The target is the biofilm growth-associated repressor.

Target sequence: METPAIQETDYNLDAMRGAAYKASSLLKAMGNADRLMLLCQLSQGEHCVSDLEQKVGIGQPTLSQQLGVLREEMLVATRRDGKQIYYRVASAPVLAVLQVLYAQFCAPRPLFNDEAD

Starting nanobody binder, numbered sequentially along the chain: QWQLVESGGGLVQAGGSLRLSCTASGRISVLLIAGWYRQTAGNEREWVAYIKANGDTKYADSVKGRFTISRDNAKNTVYLQMNSLKPEDTAVYYCAARALTITPFTLRETPPSWGQGTPVTVSS

The predicted pose of the binder on its target:
């Protein structure tokens, strides 16, 4: 009963409830302006803490607290390089949500210089 | 990589209408901004209109009220409905866009890309 038997009628409410809890947890972790800014910056690539502070403008101790939330929720991961700790996005669902938010709320770079934008 | 392909150009009498289409294909997630430009011989490309992913539009003064830009996100296609055409609208029309690409752990805007152009001729 593996291939043709997967139909809408086989839907399991417990599986749907479990998926809703996972999605809600992700949305709660993203649902903070500081954490969204951090995730947007990290979506560009890996950054150490001092780079994030400079580029995002979030100072200590708030920066460490917000990065901690993201790491505990497994939305970001870290690696060490000497005395520096680098953060990166570690959740594909986060990037999918960010794409939608980016397209809706962020002004894209202009096509060329000649539109009056 | 990705590309833009225009269609819908042709010959039309003054006062008539044409609808241009621009379809994106390739490895992109969404068109962030797309627009139309036009070019006559010996001149620089002139901006006509743009549309953003959030639906915001803007038009050059010369086409306001006559041209309408729209998009179909499911098809990654942008349209230019051109009504009340005048001989001075005669040009090669180019689509341009920036897109958003997504990889497992990054999100990036692309550089702008151009289509090949579709000629429009409005006879008097």
């Amino acid at each position: 009963m593996e291939t043709p038997a997967i139909q809408e009628t086989d839907y399991n409410l417990d599986a749907m409830r479990g998926a809703a809890y996972k999605a809600s947890s992700l949305l709660k972790a993203m649902g903070n302006a500081d954490r969204l800014m951090l995730l947007c910056q990290l979506s560009q690539g890996e950054h150490c803490v001092s780079d994030l502070e400079q580029k995002v403008g979030i100072g200590q101790p708030t920066l460490s607290q917000q990065l901690g939330v993201l790491r505990e929720e497994m939305l970001v991961a870290t690696r060490r390089d000497g005395k520096q700790i680098y953060y990166r996005v570690a959740s594909a669902p986060v990037l999918a949500v960010l794409q939608v938010l980016y397209a809706q709320f962020c002004a894209p770079r202009p096509l060329f210089n000649d539109e009056a934008d | 990589q990705w590309q833009l392909v225009e269609s819908g150009g042709g010959l039309v009498q003054a006062g008539g209408s044409l609808r241009l289409s621009c379809t994106a294909s390739g490895r992109i997630s969404v068109l962030l901004i797309a627009g139309w430009y036009r070019q006559t011989a010996g001149n620089e490309r002139e901006w006509v209109a743009y549309i953003k992913a959030n639906g915001d539009t803007k038009y050059a003064d010369s086409v306001k009220g006559r041209f309408t830009i729209s998009r179909d996100n499911a098809k990654n296609t942008v349209y230019l409905q051109m009504n009340s055409l005048k001989p001075e609208d005669t040009a090669v029309y180019y689509c341009a866009a920036r897109a958003l690409t997504i990889t497992p752990f990054t999100l990036r805007e692309t550089p702008p890309s151009w289509g090949q152009g579709t000629p429009v001729t409005v006879s008097s």

Every structure and outcome here reflects how a prediction model sees the interface, and none comes from a laboratory measurement.

## Step 1: P104A

With P104A, in the binder's CDR3 loop, computed binding stays about level. The proline only grazes target A92 and L95, and the alanine makes no lasting contact, although the neighboring binder F105 now rests against those two residues. The proline's rigid ring therefore seems dispensable, but removing it brings no advantage. The starting sequence remains the working design.

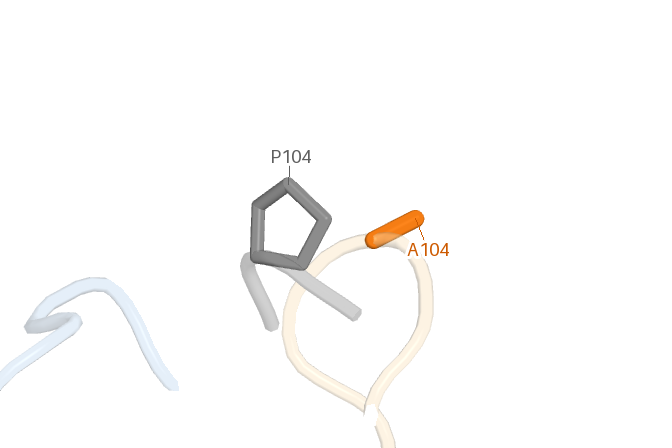
P104A is shown with no target residue near enough to draw; in the close-ups, the old side chain is gray, the new one orange and target residues blue. Only one of the repeated predictions is pictured each time, with dashes for its possible hydrogen bonds; some don't hold up in repeat predictions, and the text doesn't count them.

## Step 2: Y50F

Y50F, in CDR2, leaves predicted affinity about the same. Tyrosine and phenylalanine both lie against target E115, so the hydroxyl that distinguishes them appears to add little in this pose. Elsewhere, binder E109 loses a hydrogen bond to the backbone of target R109 at no evident cost. The substitution is not kept.

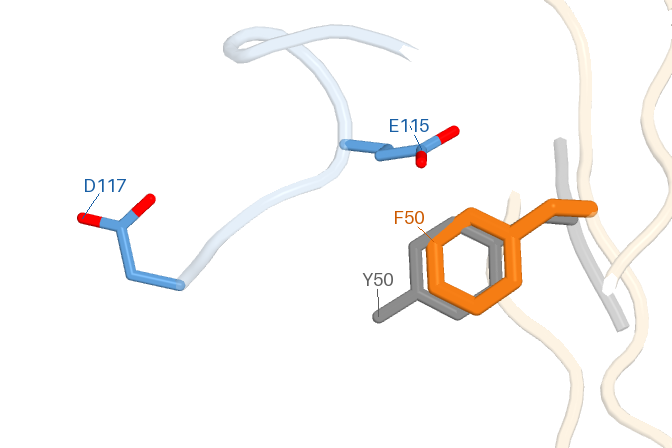
Y50F is shown with target E115 and D117.

## Step 3: V30L

The CDR1 variant V30L is predicted to bind better. Both side chains sit against target Q99, in a helix. Leucine reaches farther than valine and may cover the nonpolar part of that glutamine more fully. The contacts do not establish this, however: no new partner appears, and binder F105 actually draws away from target V89 and A90, while binder E109 loses its hydrogen bond to the backbone of target R109. V30L enters the working design.

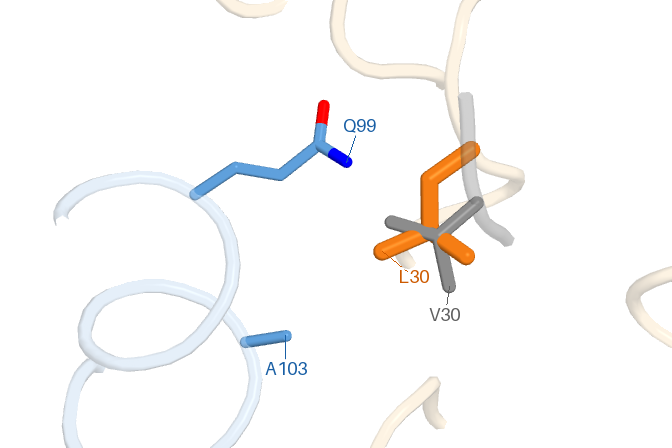
V30L is shown with target Q99 and A103.

## Step 4: P111E

For P111E, in CDR3, the predicted effect is neutral. The proline has no consistent target partner, whereas the glutamate forms a salt bridge with target R109. A new charge pair looks attractive, but both groups must give up some of their contact with water to form it, which may cancel the benefit here. The working design keeps its proline.

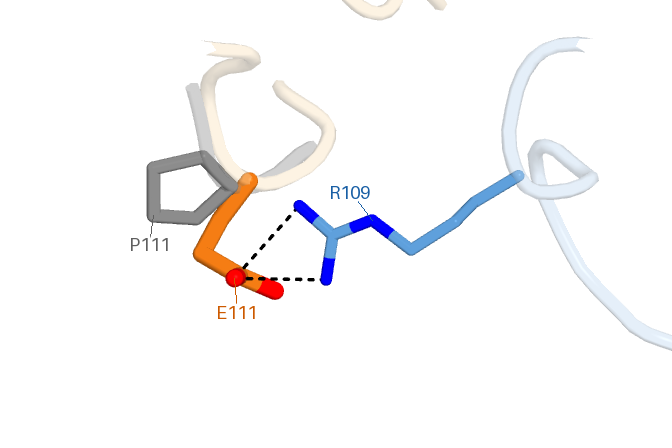
P111E is shown with target R109.

## Step 5: F105N

Computed binding goes up with F105N, also in CDR3. In the working design, the phenylalanine merely skims target L42, S43, R88, V89 and L95. Asparagine instead forms a hydrogen bond to the backbone of target V89, in a strand. A large nonpolar ring is most useful when well buried, and this site seems better served by a small amide that can pair with an accessible backbone group. F105N is carried forward alongside V30L.

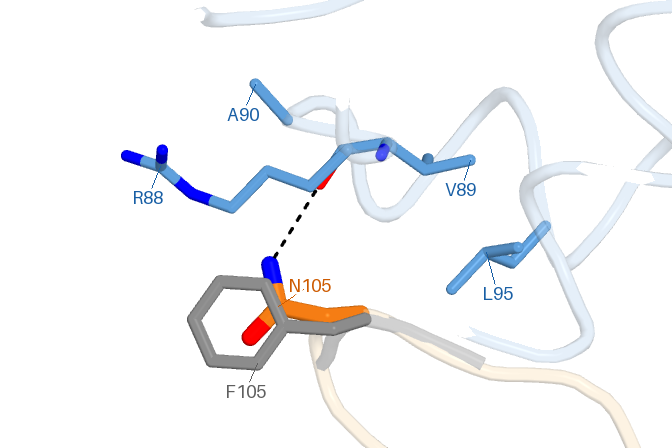
F105N is shown with target R88, V89, A90 and L95.

## Step 6: R98M+T106Y+L107T

Predicted affinity is far lower for the CDR3 combination R98M+T106Y+L107T. The variant cannot be placed reliably on the target, so only the old contacts can be read. Binder R98 lies along target R109 and hydrogen-bonds to the backbone of target P110. Binder T106 sits lightly beside target S43, Q44, G45 and L95. Binder L107 uses its backbone to hydrogen-bond with target S43 and Q44, and also nestles against target L98 and Q99.

Tyrosine may be too bulky at 106, or threonine too short and polar at 107, but no single substitution can be blamed. All three are dropped.

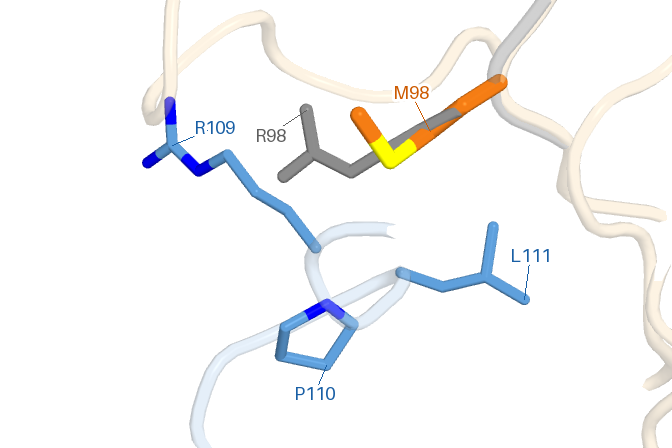
R98M is shown with target R109, P110 and L111, with the variant overlaid on the earlier design's pose.

## Step 7: R98L+R108K+P111E

The predicted effect of R98L+R108K+P111E, all in CDR3, is positive. Binder R98 holds a positive charge close to that of target R109. Leucine gives up the hydrogen bond to the backbone of target P110, but removes the like-charge pairing and fits against target R109 and L111. Binder E111 again forms a salt bridge with target R109. At binder position 108, lysine rests on target Q44, where arginine hydrogen-bonds to the backbone.

Contacts with the target's C-terminal loop also rearrange. Binder Y37, a framework residue, gains hydrogen bonds to the backbone of target L111 and N113. Binder I33 trades target L111 for F112, and binder K52 eases away from target P108.

A better charge match around target R109 is a plausible explanation, although P111E alone makes no difference in step 4 and the credit here belongs to the combination. All three substitutions join the working design.

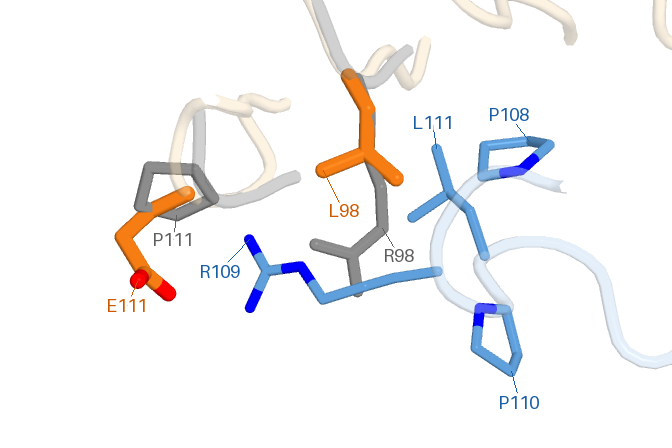
R98L and P111E are shown with target P108, R109, P110 and L111.

## Step 8: T106L

With T106L, in CDR3, computed binding goes down sharply. The threonine now sits against target S43, while the leucine variant yields no dependable bound arrangement. Position 106 lies between binder N105 and L107, both of which hydrogen-bond to the target. Replacing a compact, beta-branched, polar side chain with a longer nonpolar one may disturb the fit of that whole stretch. The working design retains T106.

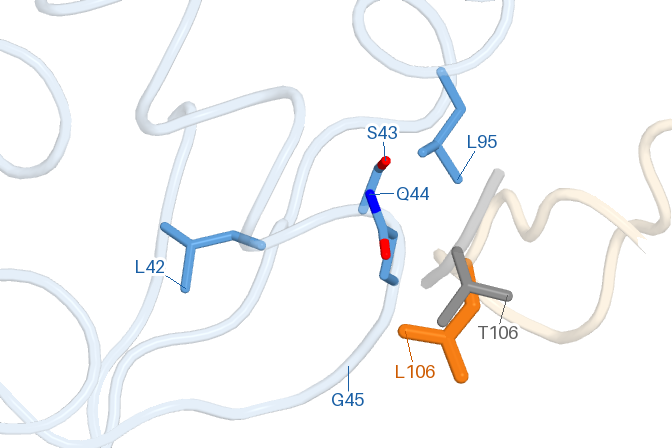
T106L is shown with target L42, S43, Q44, G45 and L95.

## Step 9: Y50N

The CDR2 variant Y50N is predicted to bind worse. In the working design, the tyrosine now lies against target F112 and D114 and hydrogen-bonds to D114. The shorter asparagine holds no stable contact. The hydrogen bonds from binder Y37 to the target backbone also disappear, as does the contact between binder I33 and target F112.

Binder P112 and W114 pick up target F112, and binder K52 regains target P108, but these apparently do not compensate. Since phenylalanine is tolerated in step 2, the aromatic ring is probably the useful feature, though that comparison involves a different arrangement of the target loop. Y50 stays.

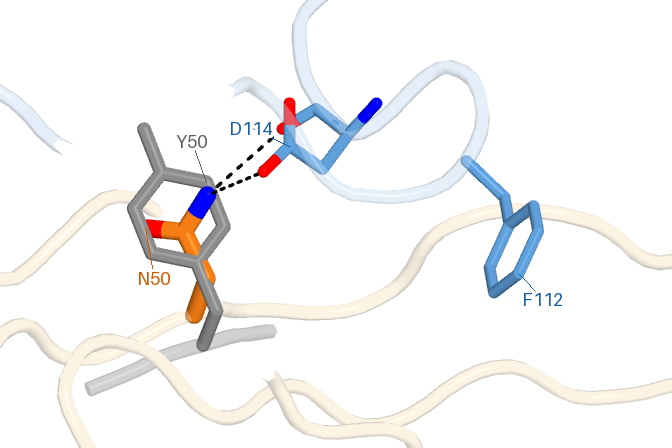
Y50N is shown with target F112 and D114.

## Step 10: L98R+I102L+K108R

L98R+I102L+K108R, in CDR3, has a negative predicted effect. Both restored arginines hydrogen-bond to the target backbone, binder R98 at target R109 and P110, and binder R108 at target Q44. Yet binder R98 again brings a like charge close to target R109. At binder position 102, either side chain touches target L95.

Much of the rearrangement from step 7 reverses: binder Y37 loses its bonds to the target backbone, and binder I33 returns from target F112 to L111. Because binder E111 is still present, the result suggests that the glutamate alone does not account for the earlier gain. Repulsion at position 98 is a reasonable suspect, but it is not isolated from the other two changes. The working design is unchanged.

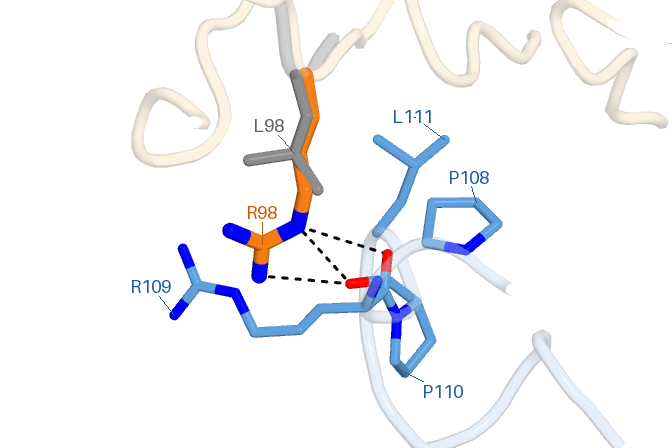
L98R is shown with target P108, R109, P110 and L111.

## Step 11: T106G

T106G gives a much lower predicted affinity. Where threonine rests on target S43, glycine only brushes target S43 and L95. Nearby, binder N105 loses its hydrogen bond to target V89, and binder K108 comes off target Q44. New contacts from binder L32 and N54 to target A103 and Q104, respectively, do not make up the difference.

Glycine allows a backbone much more freedom, so these losses suggest that threonine helps hold CDR3 in shape. Together with step 8, this points to a position that is sensitive to both adding bulk and removing it. T106 is retained.

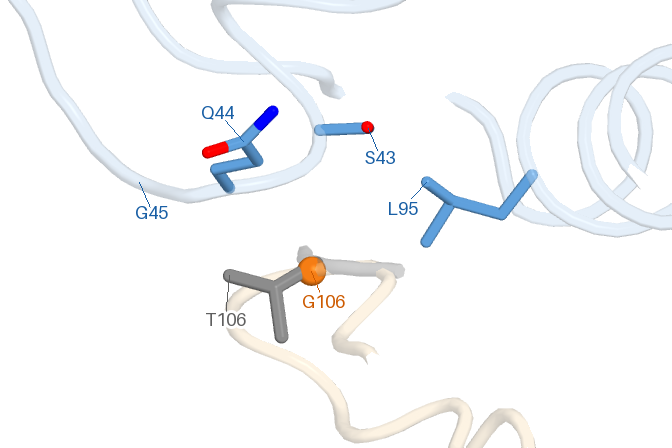
T106G is shown with target S43, Q44, G45 and L95.

## Step 12: L32Q+L98I+L107R

The variant L32Q+L98I+L107R, spanning CDR1 and CDR3, is predicted to bind far worse. It has no trustworthy pose from which to read new contacts. In the working design, each of these leucines lies against the target: binder L32 on target Y102 and P108, binder L98 on target R109 and L111, and binder L107 on target L98 and Q99.

Glutamine and arginine bring polar or charged groups to sites occupied by nonpolar ones, and isoleucine changes the side chain's branching. Any of these could contribute, and none is carried forward.

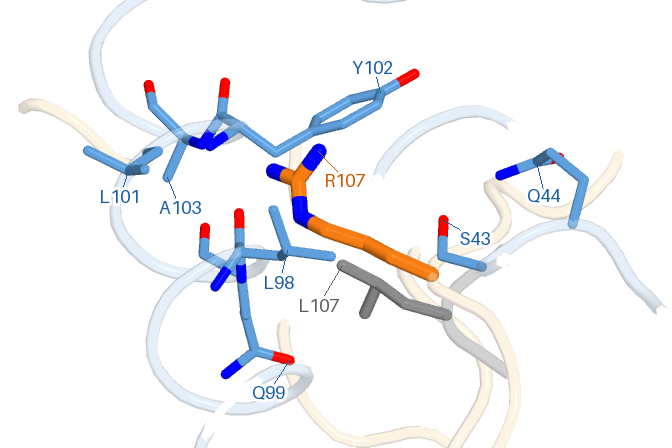
L107R is overlaid on the earlier design's pose, with target residues including S43, Q44, L98 and Q99.

## Step 13: K58R

Computed binding is essentially unchanged by K58R, in CDR2. Lysine lies against target D114 and forms a salt bridge with it, whereas arginine keeps the charge but makes only glancing contact. As in step 4, the presence of a salt bridge is a poor guide to the outcome, perhaps because the pair is exposed to water. The working design keeps K58.

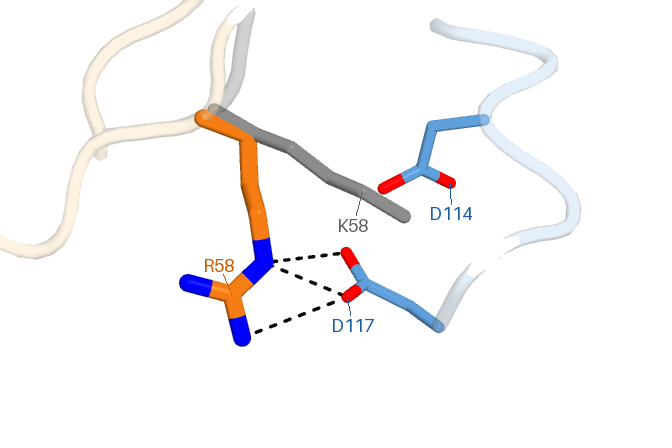
K58R is shown with target D114 and D117.

## Step 14: K52R+N105E+L107F

For K52R+N105E+L107F, across CDR2 and CDR3, the predicted effect is strongly negative. The variant's placement is too uncertain to interpret. Beforehand, binder K52 hardly reaches target P108, while binder N105 and L107 both make hydrogen bonds to the target.

A charged glutamate side chain cannot donate a hydrogen bond as asparagine can, and a rigid phenyl ring may not fit where leucine does. This is another large loss involving binder L107, but that residue is never changed alone, so its importance remains an inference. The combination is discarded.

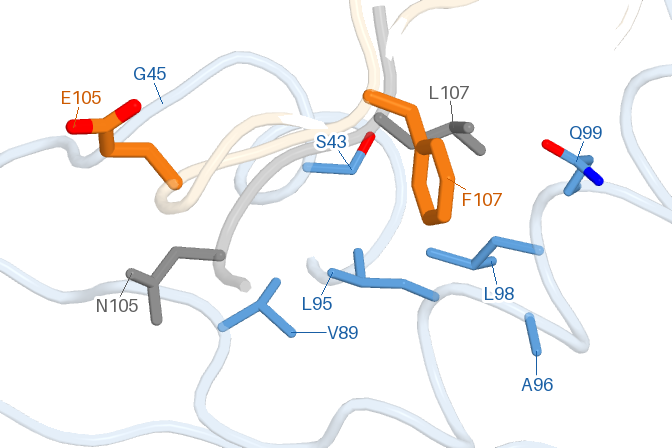
L107F and N105E are overlaid on the earlier design's pose, with target residues including S43, V89, L95, L98 and Q99.

## Step 15: L30N

Predicted affinity is lower with L30N, in CDR1. Asparagine keeps leucine's contact with target Q99 and adds a hydrogen bond to it, while binder L32 gains contact with target A103. The contacts alone therefore do not explain the decline. Leucine outperforms both the smaller valine and the polar asparagine, which suggests that nonpolar coverage is worth more here than a hydrogen bond that water could also supply. L30 stays.

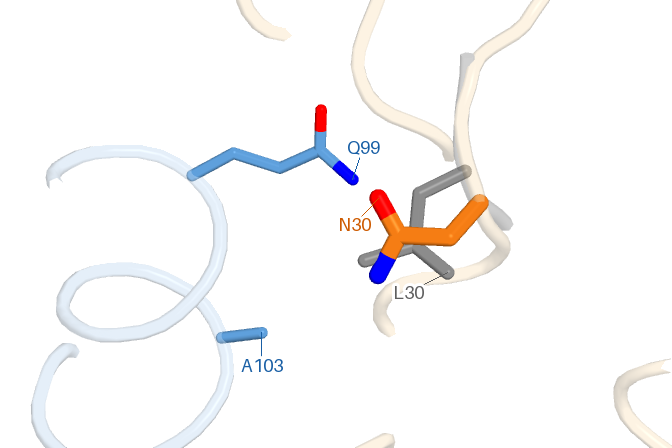
L30N is shown with target Q99 and A103.

## The resulting design

The best design overall is the working design from step 7, which carries V30L+R98L+F105N+R108K+P111E. It is predicted to bind far better than the starting nanobody, and its interface is modelled with confidence.

Final sequence: QWQLVESGGGLVQAGGSLRLSCTASGRISLLLIAGWYRQTAGNEREWVAYIKANGDTKYADSVKGRFTISRDNAKNTVYLQMNSLKPEDTAVYYCAALALTITPNTLKETEPSWGQGTPVTVSS

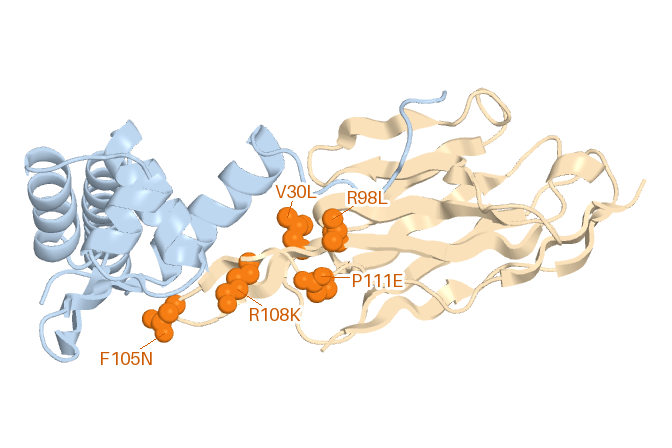
The whole final complex is shown with the target pale blue, the binder pale orange and the side chains that differ from the start as orange spheres.

## What this target wants from a binder

The predictions favor a closely fitted CDR3 stretch at binder positions 105 to 107. Asparagine at 105 reaches the backbone of target V89, threonine at 106 sits on target S43, and leucine at 107 links target S43 and Q44 with target L98 and Q99. The clearest evidence is at 106, where leucine and glycine each cause a large predicted loss. The case for leucine at 107 rests on combined substitutions.

Along the target helix bearing Q99 and Y102, the favored design presents nonpolar side chains, with leucine at binder position 30 directly supported and binder L32, L100 and I102 also in contact. Around target R109, the predictions prefer leucine at binder position 98 and glutamate at 111, adopted together with lysine at 108. Near target F112 and D114, they favor an aromatic ring at binder position 50, accompanied by hydrogen bonds from binder Y37 to the target backbone.

They argue against a small polar residue at binder position 30 or 50, against a bulkier or absent side chain at 106 and, less directly, against a positive charge at 98. An added hydrogen bond or salt bridge is not enough to guarantee better predicted binding.